# Fitting a nanobody to the transposase RayT

Our target is the REP element-mobilizing transposase RayT from Bacteroidota, or possibly one domain of it: MGFKYSITTNEKYFLTITVVDWVDVFTRKELAAVIVDALNYCIEHKGLQVYAWCLMPSHLHLIASTNNDEILLSDVMRDFKKFTSKEVVKTIQLIPESRREWLLNKFEFAGRYNPKIKNYKFWQDGLHPIEVTSNKFTDQKLNYIHQNPVEAGIVYSAKDYILSSAAVYAGEYPGLVKVTILE

Our starting binder is this nanobody: DVQLVESGGGLVQPGGSLRLSCVASGFEMIYYNMGWVRQAPGKGLEWVSDILILGFTEYADSVKGRFAISRDNAKNTLYLQMNRLKPEDTAVYYCARHSRFAREDGDDDGFIAGQGTQVTVSS

The two are predicted to dock like this:
Amino acid sequence: MGFKYSITTNEKYFLTITVVDWVDVFTRKELAAVIVDALNYCIEHKGLQVYAWCLMPSHLHLIASTNNDEILLSDVMRDFKKFTSKEVVKTIQLIPESRREWLLNKFEFAGRYNPKIKNYKFWQDGLHPIEVTSNKFTDQKLNYIHQNPVEAGIVYSAKDYILSSAAVYAGEYPGLVKVTILE
Amino acid sequence: DVQLVESGGGLVQPGGSLRLSCVASGFEMIYYNMGWVRQAPGKGLEWVSDILILGFTEYADSVKGRFAISRDNAKNTLYLQMNRLKPEDTAVYYCARHSRFAREDGDDDGFIAGQGTQVTVSS
Repeated sequence: MGFKYSITTNEKYFLTITVVDWVDVFTRKELAAVIVDALNYCIEHKGLQVYAWCLMPSHLHLIASTNNDEILLSDVMRDFKKFTSKEVVKTIQLIPESRREWLLNKFEFAGRYNPKIKNYKFWQDGLHPIEVTSNKFTDQKLNYIHQNPVEAGIVYSAKDYILSSAAVYAGEYPGLVKVTILE
Repeated sequence: DVQLVESGGGLVQPGGSLRLSCVASGFEMIYYNMGWVRQAPGKGLEWVSDILILGFTEYADSVKGRFAISRDNAKNTLYLQMNRLKPEDTAVYYCARHSRFAREDGDDDGFIAGQGTQVTVSS
């Protein structure tokens, strides 16, 4: 059980996690705040390193790694998905949300046939990881992430979308998530 | 090292006002949920108010309408404006950083508080 079997990598991954059935839950700022809070929690307490992020209405894009060879990014993201699914479902029950019953039924039904899911399934399975191995590829993914809200017609300029790292890379405002800037 | 330093407490007459300040160091306040808790003599900790990421504020029923929480992220400082103070508000007030996820994660360090500032409301 020596060190020769400790193969841990801090490589950067482009990740996408998506709400079941692509439901637009993050149009509600109370629900978006859960995601931002969880990202910063995982950065502070779980060894997550976020280089770029964008929270779309139904999915989250990240460029991320861990800050320690002994921490697997997949483990951190599993905890993130667990933390956020519980808190989003709880928050839907507590805020004035006109779609509350429909959303809760949707997420309850999505978890119905999985014995590991007790009440609700919020996120689709998987992280869709793509390793980012070169500066050119990293720059392509960075641009892709930041342009997503523009391509979706939500904002005219990427830096105007506060639920992303675009403004931070533009040298404006510190942003909502503590990102590590890629040079 | 994470530190929270409260100030602005003191002796005030009923009906008066005080503004508490809390300067944070070792972290950038913009990334965290912040709040105030208080401890009256001989009592346990009582939640007072939170300010969350994206600007949501919440208040305990006992202070709602009288207290206002705010923060200045550029100064890394949290505030509590306390108006129409009552003798029941007498307590040590603590500035706190907290996490919604520490319990789920089993992390007892998800709550960080300063040394507190004494508020005494008395004639």

The site is largely helical, with the target's Asp37, Tyr41 and Phe83 among its residues, and takes in a loop around Leu176. Numbering runs sequentially along each chain, without an antibody scheme. Every structure and outcome here is computed, not measured. We compare each design with the parent sequence, meaning the best one so far.

## The binder's first and third loops

We begin with glutamine in place of Glu28, a first-loop residue with no lasting contact with the target. With this change installed, the binder is predicted to be about equivalent. Gln28 finds no steady partner either, so the charge probably matters little here. We keep Glu28.

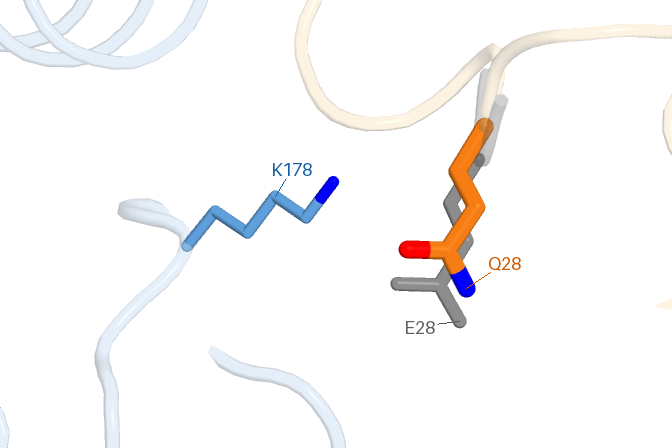
Glutamine in place of Glu28, with target Lys178; in close-ups the old side chain is gray, the new one orange and target residues blue. The close-ups each come from a single predicted structure, whose polar contacts are dashed; some don't hold up in repeat predictions, and the text doesn't count them.

Next comes leucine in place of Phe101, whose ring, on the third loop, lies against the target's Asp37, Ala38, Tyr41, Phe83 and Glu87. The computed verdict: strongly destabilizing for binding. No reliable pose emerges, perhaps because a short, branched side chain cannot span this surface.

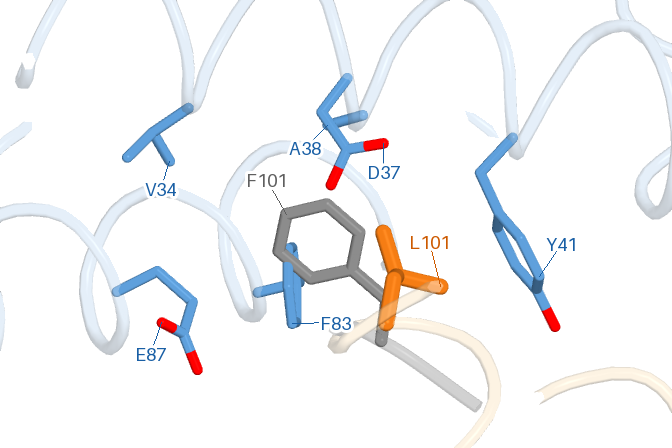
Leucine in place of Phe101, with target Asp37, Tyr41, Phe83 and Glu87.

Now take glutamine in place of Tyr31 and threonine in place of Arg100. Tyr31 rests on target Asn40, Leu176, Val177 and Lys178, with its backbone hydrogen-bonded to Asn40. Arg100 forms salt bridges with target Asp37 and Glu87 and also contacts Ala33 and Val34. Should the binder carry both changes, its affinity is expected to rise, and this becomes the parent sequence.

Gln31 keeps the backbone bond and the Leu176 contact, and adds a hydrogen bond to the backbone of target Gly175. Thr100 simply touches Glu87. The binder's Glu28, Ile30 and Tyr32 pick up target Pro174, Leu176 and Lys178 respectively, while its Ser99 leaves Tyr41. A better-seated first loop may explain the gain, but we cannot credit either change alone.

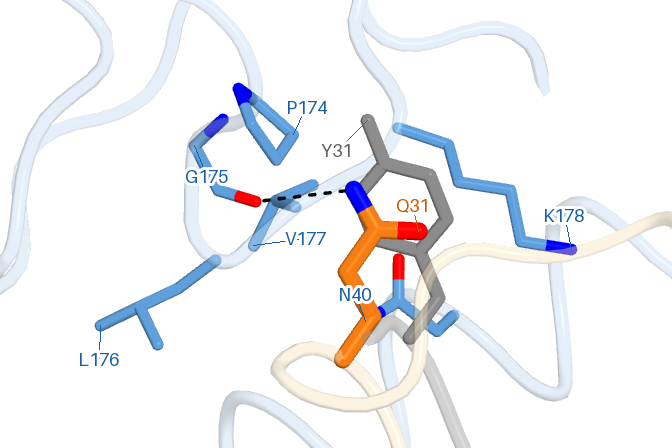
Glutamine in place of Tyr31, with target Asn40 and Pro174 through Lys178.

What about aspartate in place of Asn33, which hydrogen-bonds to target Asp37? In the predictions, this appears to compromise binding severely. The complex becomes uncertain, plausibly because two negative charges would now face each other.

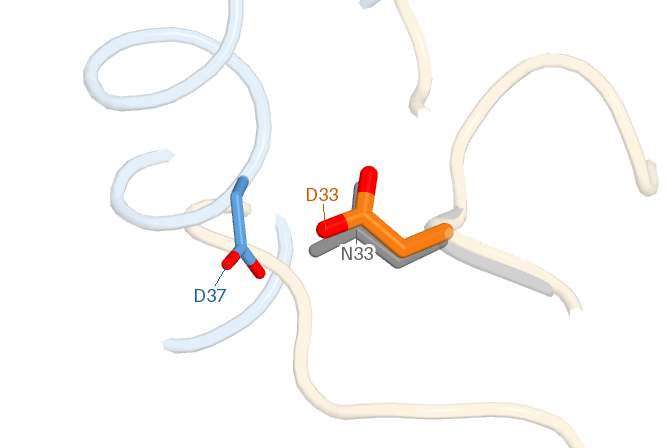
Aspartate in place of Asn33, laid onto the parent's pose, with target Asp37.

Consider phenylalanine in place of Gln31, the partner of target Asn40, Gly175 and Leu176. With it installed, the binder is predicted to be far inferior, with no dependable pose. Phenylalanine cannot make the side-chain bond to Gly175. Still, the starting design accommodates tyrosine here, so bulk alone is an unlikely explanation.

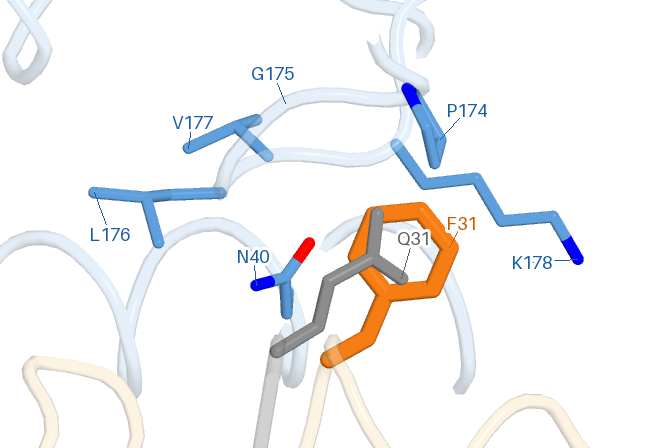
Phenylalanine in place of Gln31, with target Asn40, Gly175 and Leu176.

Then we have histidine in place of that same Gln31, plus glycine in place of Ala102, which touches target Tyr41. The modelled verdict is a large loss of binding. The nanobody cannot be placed with confidence. Histidine may miss glutamine's hydrogen bond, or glycine may loosen the third loop.

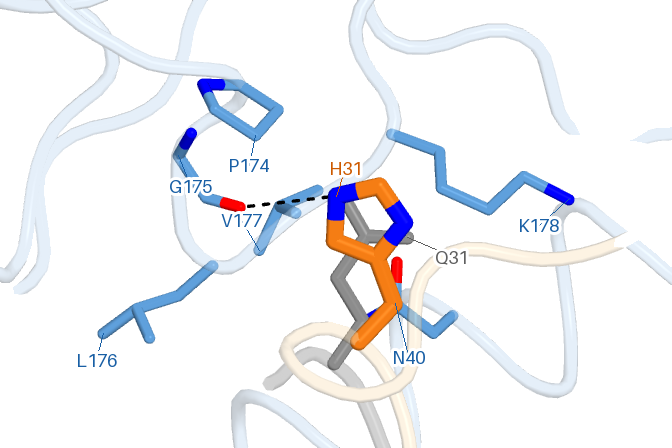
Histidine in place of Gln31, with target Asn40, Gly175 and Leu176.

Now try methionine in place of Phe101, which currently contacts target Val34, Asp37, Ala38, Tyr41, Phe83 and Glu87. Should the binder carry it, predicted affinity rises, so we take it forward.

Met101 lies against target Ala38, Tyr41, Cys42, Asp79 and Phe83, and its backbone hydrogen-bonds to Asp37. The binder's Thr100 gains target Phe83, while its Asn33 loses the Asp37 bond, which is evidently dispensable. A flexible, unbranched chain probably reaches between these helices better than either a ring or leucine.

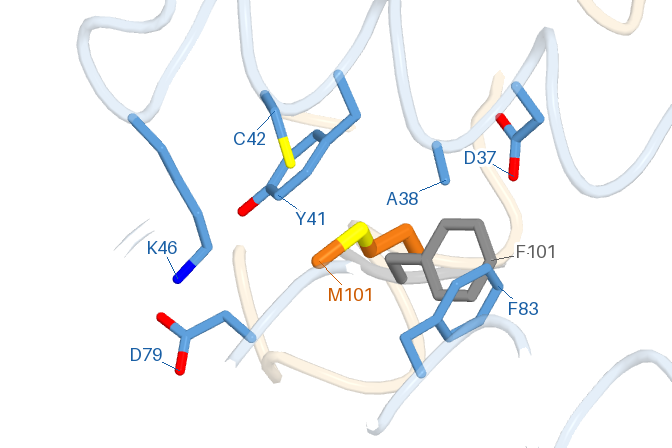
Methionine in place of Phe101, with target Ala38, Tyr41, Cys42 and Phe83.

## Around the target's Glu44, His45 and Leu176

Here we have asparagine in place of Tyr32 and phenylalanine in place of Asp109. Tyr32 hydrogen-bonds to target Glu44 and Lys178, whereas Asp109 only grazes target His45. By the calculation, the pair appears to compromise binding. Neither new residue holds a contact. Asparagine is probably too short to replace tyrosine, though the other change may contribute.

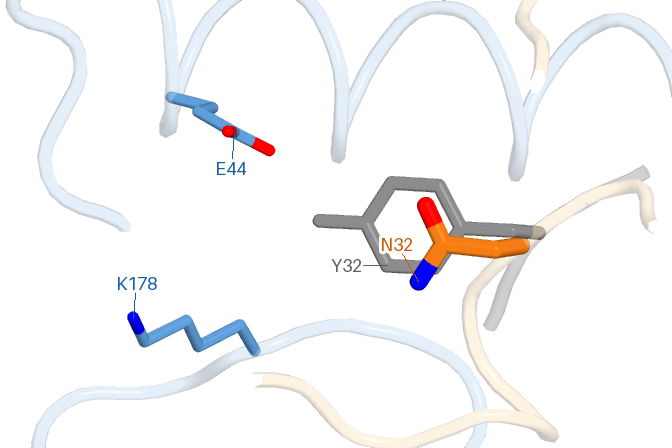
Asparagine in place of Tyr32, with target Glu44 and Lys178.

Next is leucine in place of Glu28, which rests on target Pro174, with tyrosine in place of Gln31, which engages target Asn40, Gly175 and Leu176. With both installed, we expect a much poorer binder. There is no trustworthy pose. Losing the Gly175 bond would fit the earlier results, but leucine's share is unknown.

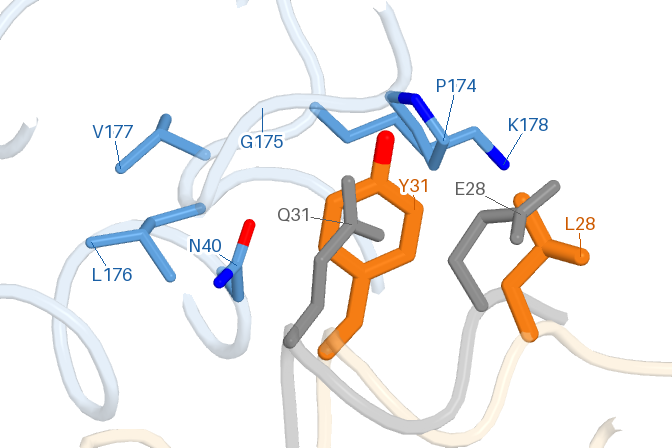
Tyrosine in place of Gln31 and leucine in place of Glu28, with target Asn40 and Pro174 through Lys178.

Now consider tyrosine in place of Leu52 and alanine in place of Gly110. Neither old residue touches the target consistently. The computed verdict: stabilizing for binding, and both changes join the parent sequence.

Ala110 nestles against target Tyr41 and His45, while Tyr52 has no steady contact. The added methyl group may fill a small gap or stiffen the loop, although an indirect effect of Tyr52 remains possible.

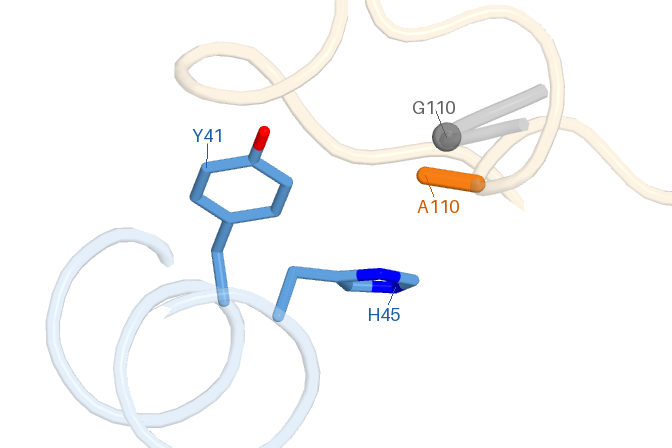
Alanine in place of Gly110, with target Tyr41 and His45.

We move to valine in place of Ile30, which touches target Leu176, and valine in place of Ala110, beside target Tyr41 and His45. Should the binder carry both, its modelled affinity falls sharply. No convincing pose remains. Valine could be too small at position 30, too bulky at 110, or both.

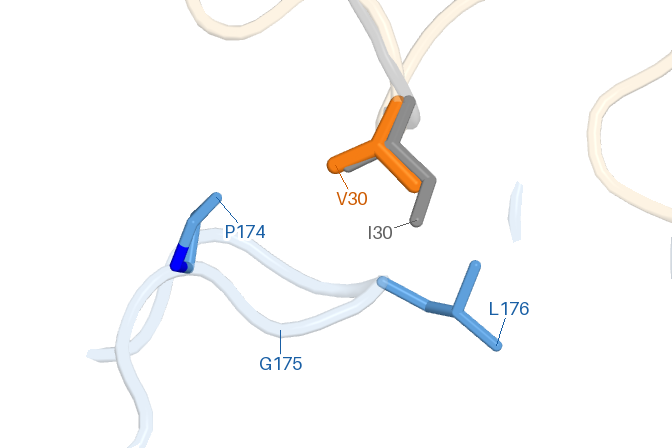
Valine in place of Ile30, laid onto the parent's pose, with target Pro174, Gly175 and Leu176.

## The helical surfaces at the target's Ala33 and Phe83

In the binder's second loop, take valine in place of Ile53, which sits against target Ala33, Val36 and Asp37. In the predictions, this appears roughly neutral. Val53 retains only Val36, and the binder's Gln31 loses a contact with target Lys178. Those lost contacts seem to contribute little. The parent sequence keeps Ile53.

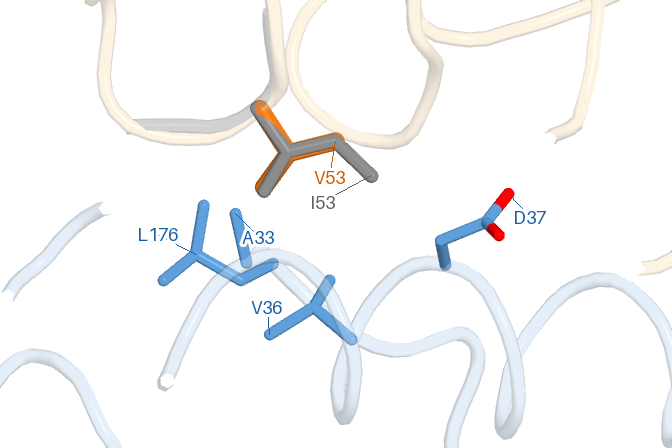
Valine in place of Ile53, with target Ala33, Val36, Asp37 and Leu176.

Compare leucine in place of that Ile53, together with tryptophan in place of Phe56, whose ring covers target Lys29, Glu30 and Ala33. With these installed, the binder is predicted to be far weaker, and its placement is unresolved. The shifted branch or the larger ring may fit poorly against the helix.

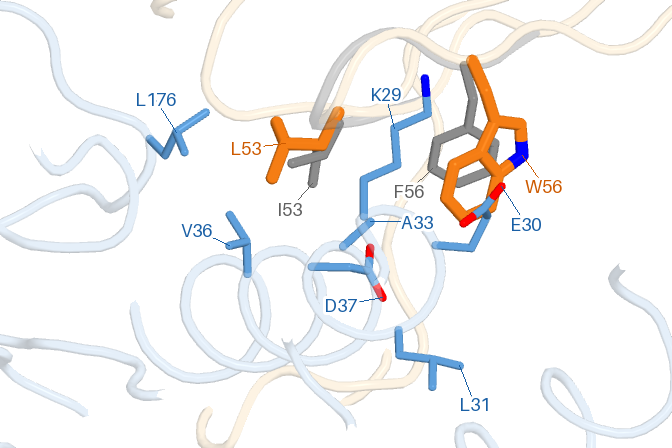
Tryptophan in place of Phe56 and leucine in place of Ile53, laid onto the parent's pose, with target Lys29, Glu30, Ala33 and Val36.

Back in the third loop, we try arginine in place of Glu104, which touches target Phe83 and lies near the similarly charged Glu87. The predicted verdict is heavily destabilizing for binding. The pose shifts, and Arg104 has no stable partner. You might have expected a salt bridge, but preserving the fit against Phe83 may matter more than relieving the repulsion.

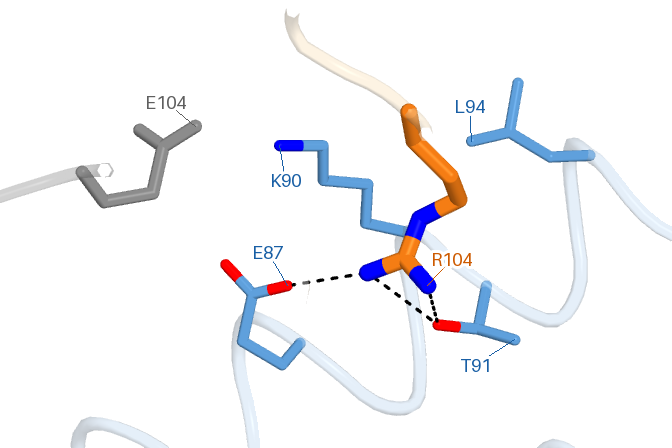
Arginine in place of Glu104, with the old binder laid onto the new pose and target Glu87, Lys90, Thr91 and Leu94.

Now take leucine in place of Phe56, on target Lys29, Glu30 and Ala33, and aspartate in place of Glu104, on target Phe83. Should the binder carry this pair, its affinity is expected to drop steeply. We get no reliable pose. Both replacements are smaller and may fall short of their partners, but we cannot separate their effects.

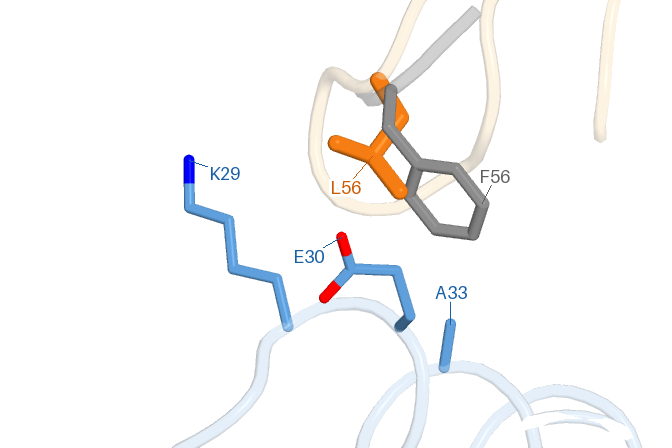
Leucine in place of Phe56, with target Lys29, Glu30 and Ala33.

## The whole interface

The best design carries Gln31, Tyr52, Thr100, Met101 and Ala110. It is predicted to bind far better than the starting nanobody, with a confidently modelled interface. Its sequence is: DVQLVESGGGLVQPGGSLRLSCVASGFEMIQYNMGWVRQAPGKGLEWVSDIYILGFTEYADSVKGRFAISRDNAKNTLYLQMNRLKPEDTAVYYCARHSTMAREDGDDDAFIAGQGTQVTVSS

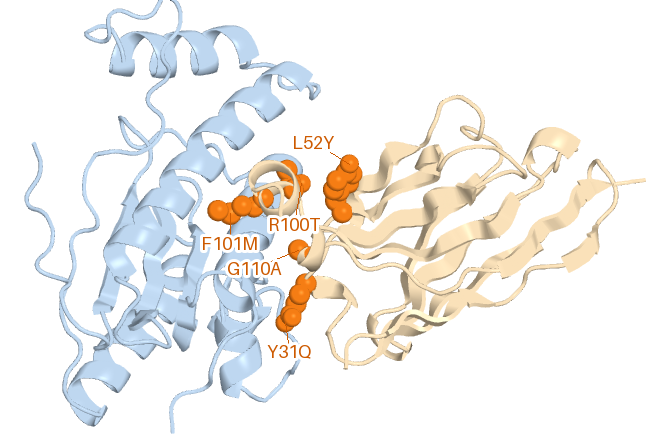
The final complex, with the target pale blue, the binder pale orange and side chains that differ from the start as orange spheres.

So what does RayT want? In the binder's third loop, the predictions favor flexible, hydrophobic methionine at 101, reaching target Ala38, Tyr41, Cys42 and Phe83. That is the one gain traced to a single change. Around it, the favored binder has threonine at 100, small alanines at 102 and 110, glutamate at 104, and Asp105 paired with target Lys46.

In the first loop, the predictions favor glutamine at 31, bonding to the backbone of target Gly175, and probably tyrosine at 32, reaching target Glu44. In the second, they favor a hydrophobic face: isoleucine or valine at 53, alongside Leu54 and Phe56.

They argue against phenylalanine at binder position 31, aspartate at 33, leucine at 101 and arginine at 104. On the weaker evidence of paired changes, they also discourage other rings at 31, shorter side chains at 30, 32 or 104, resizing residue 56, and extra bulk at 110.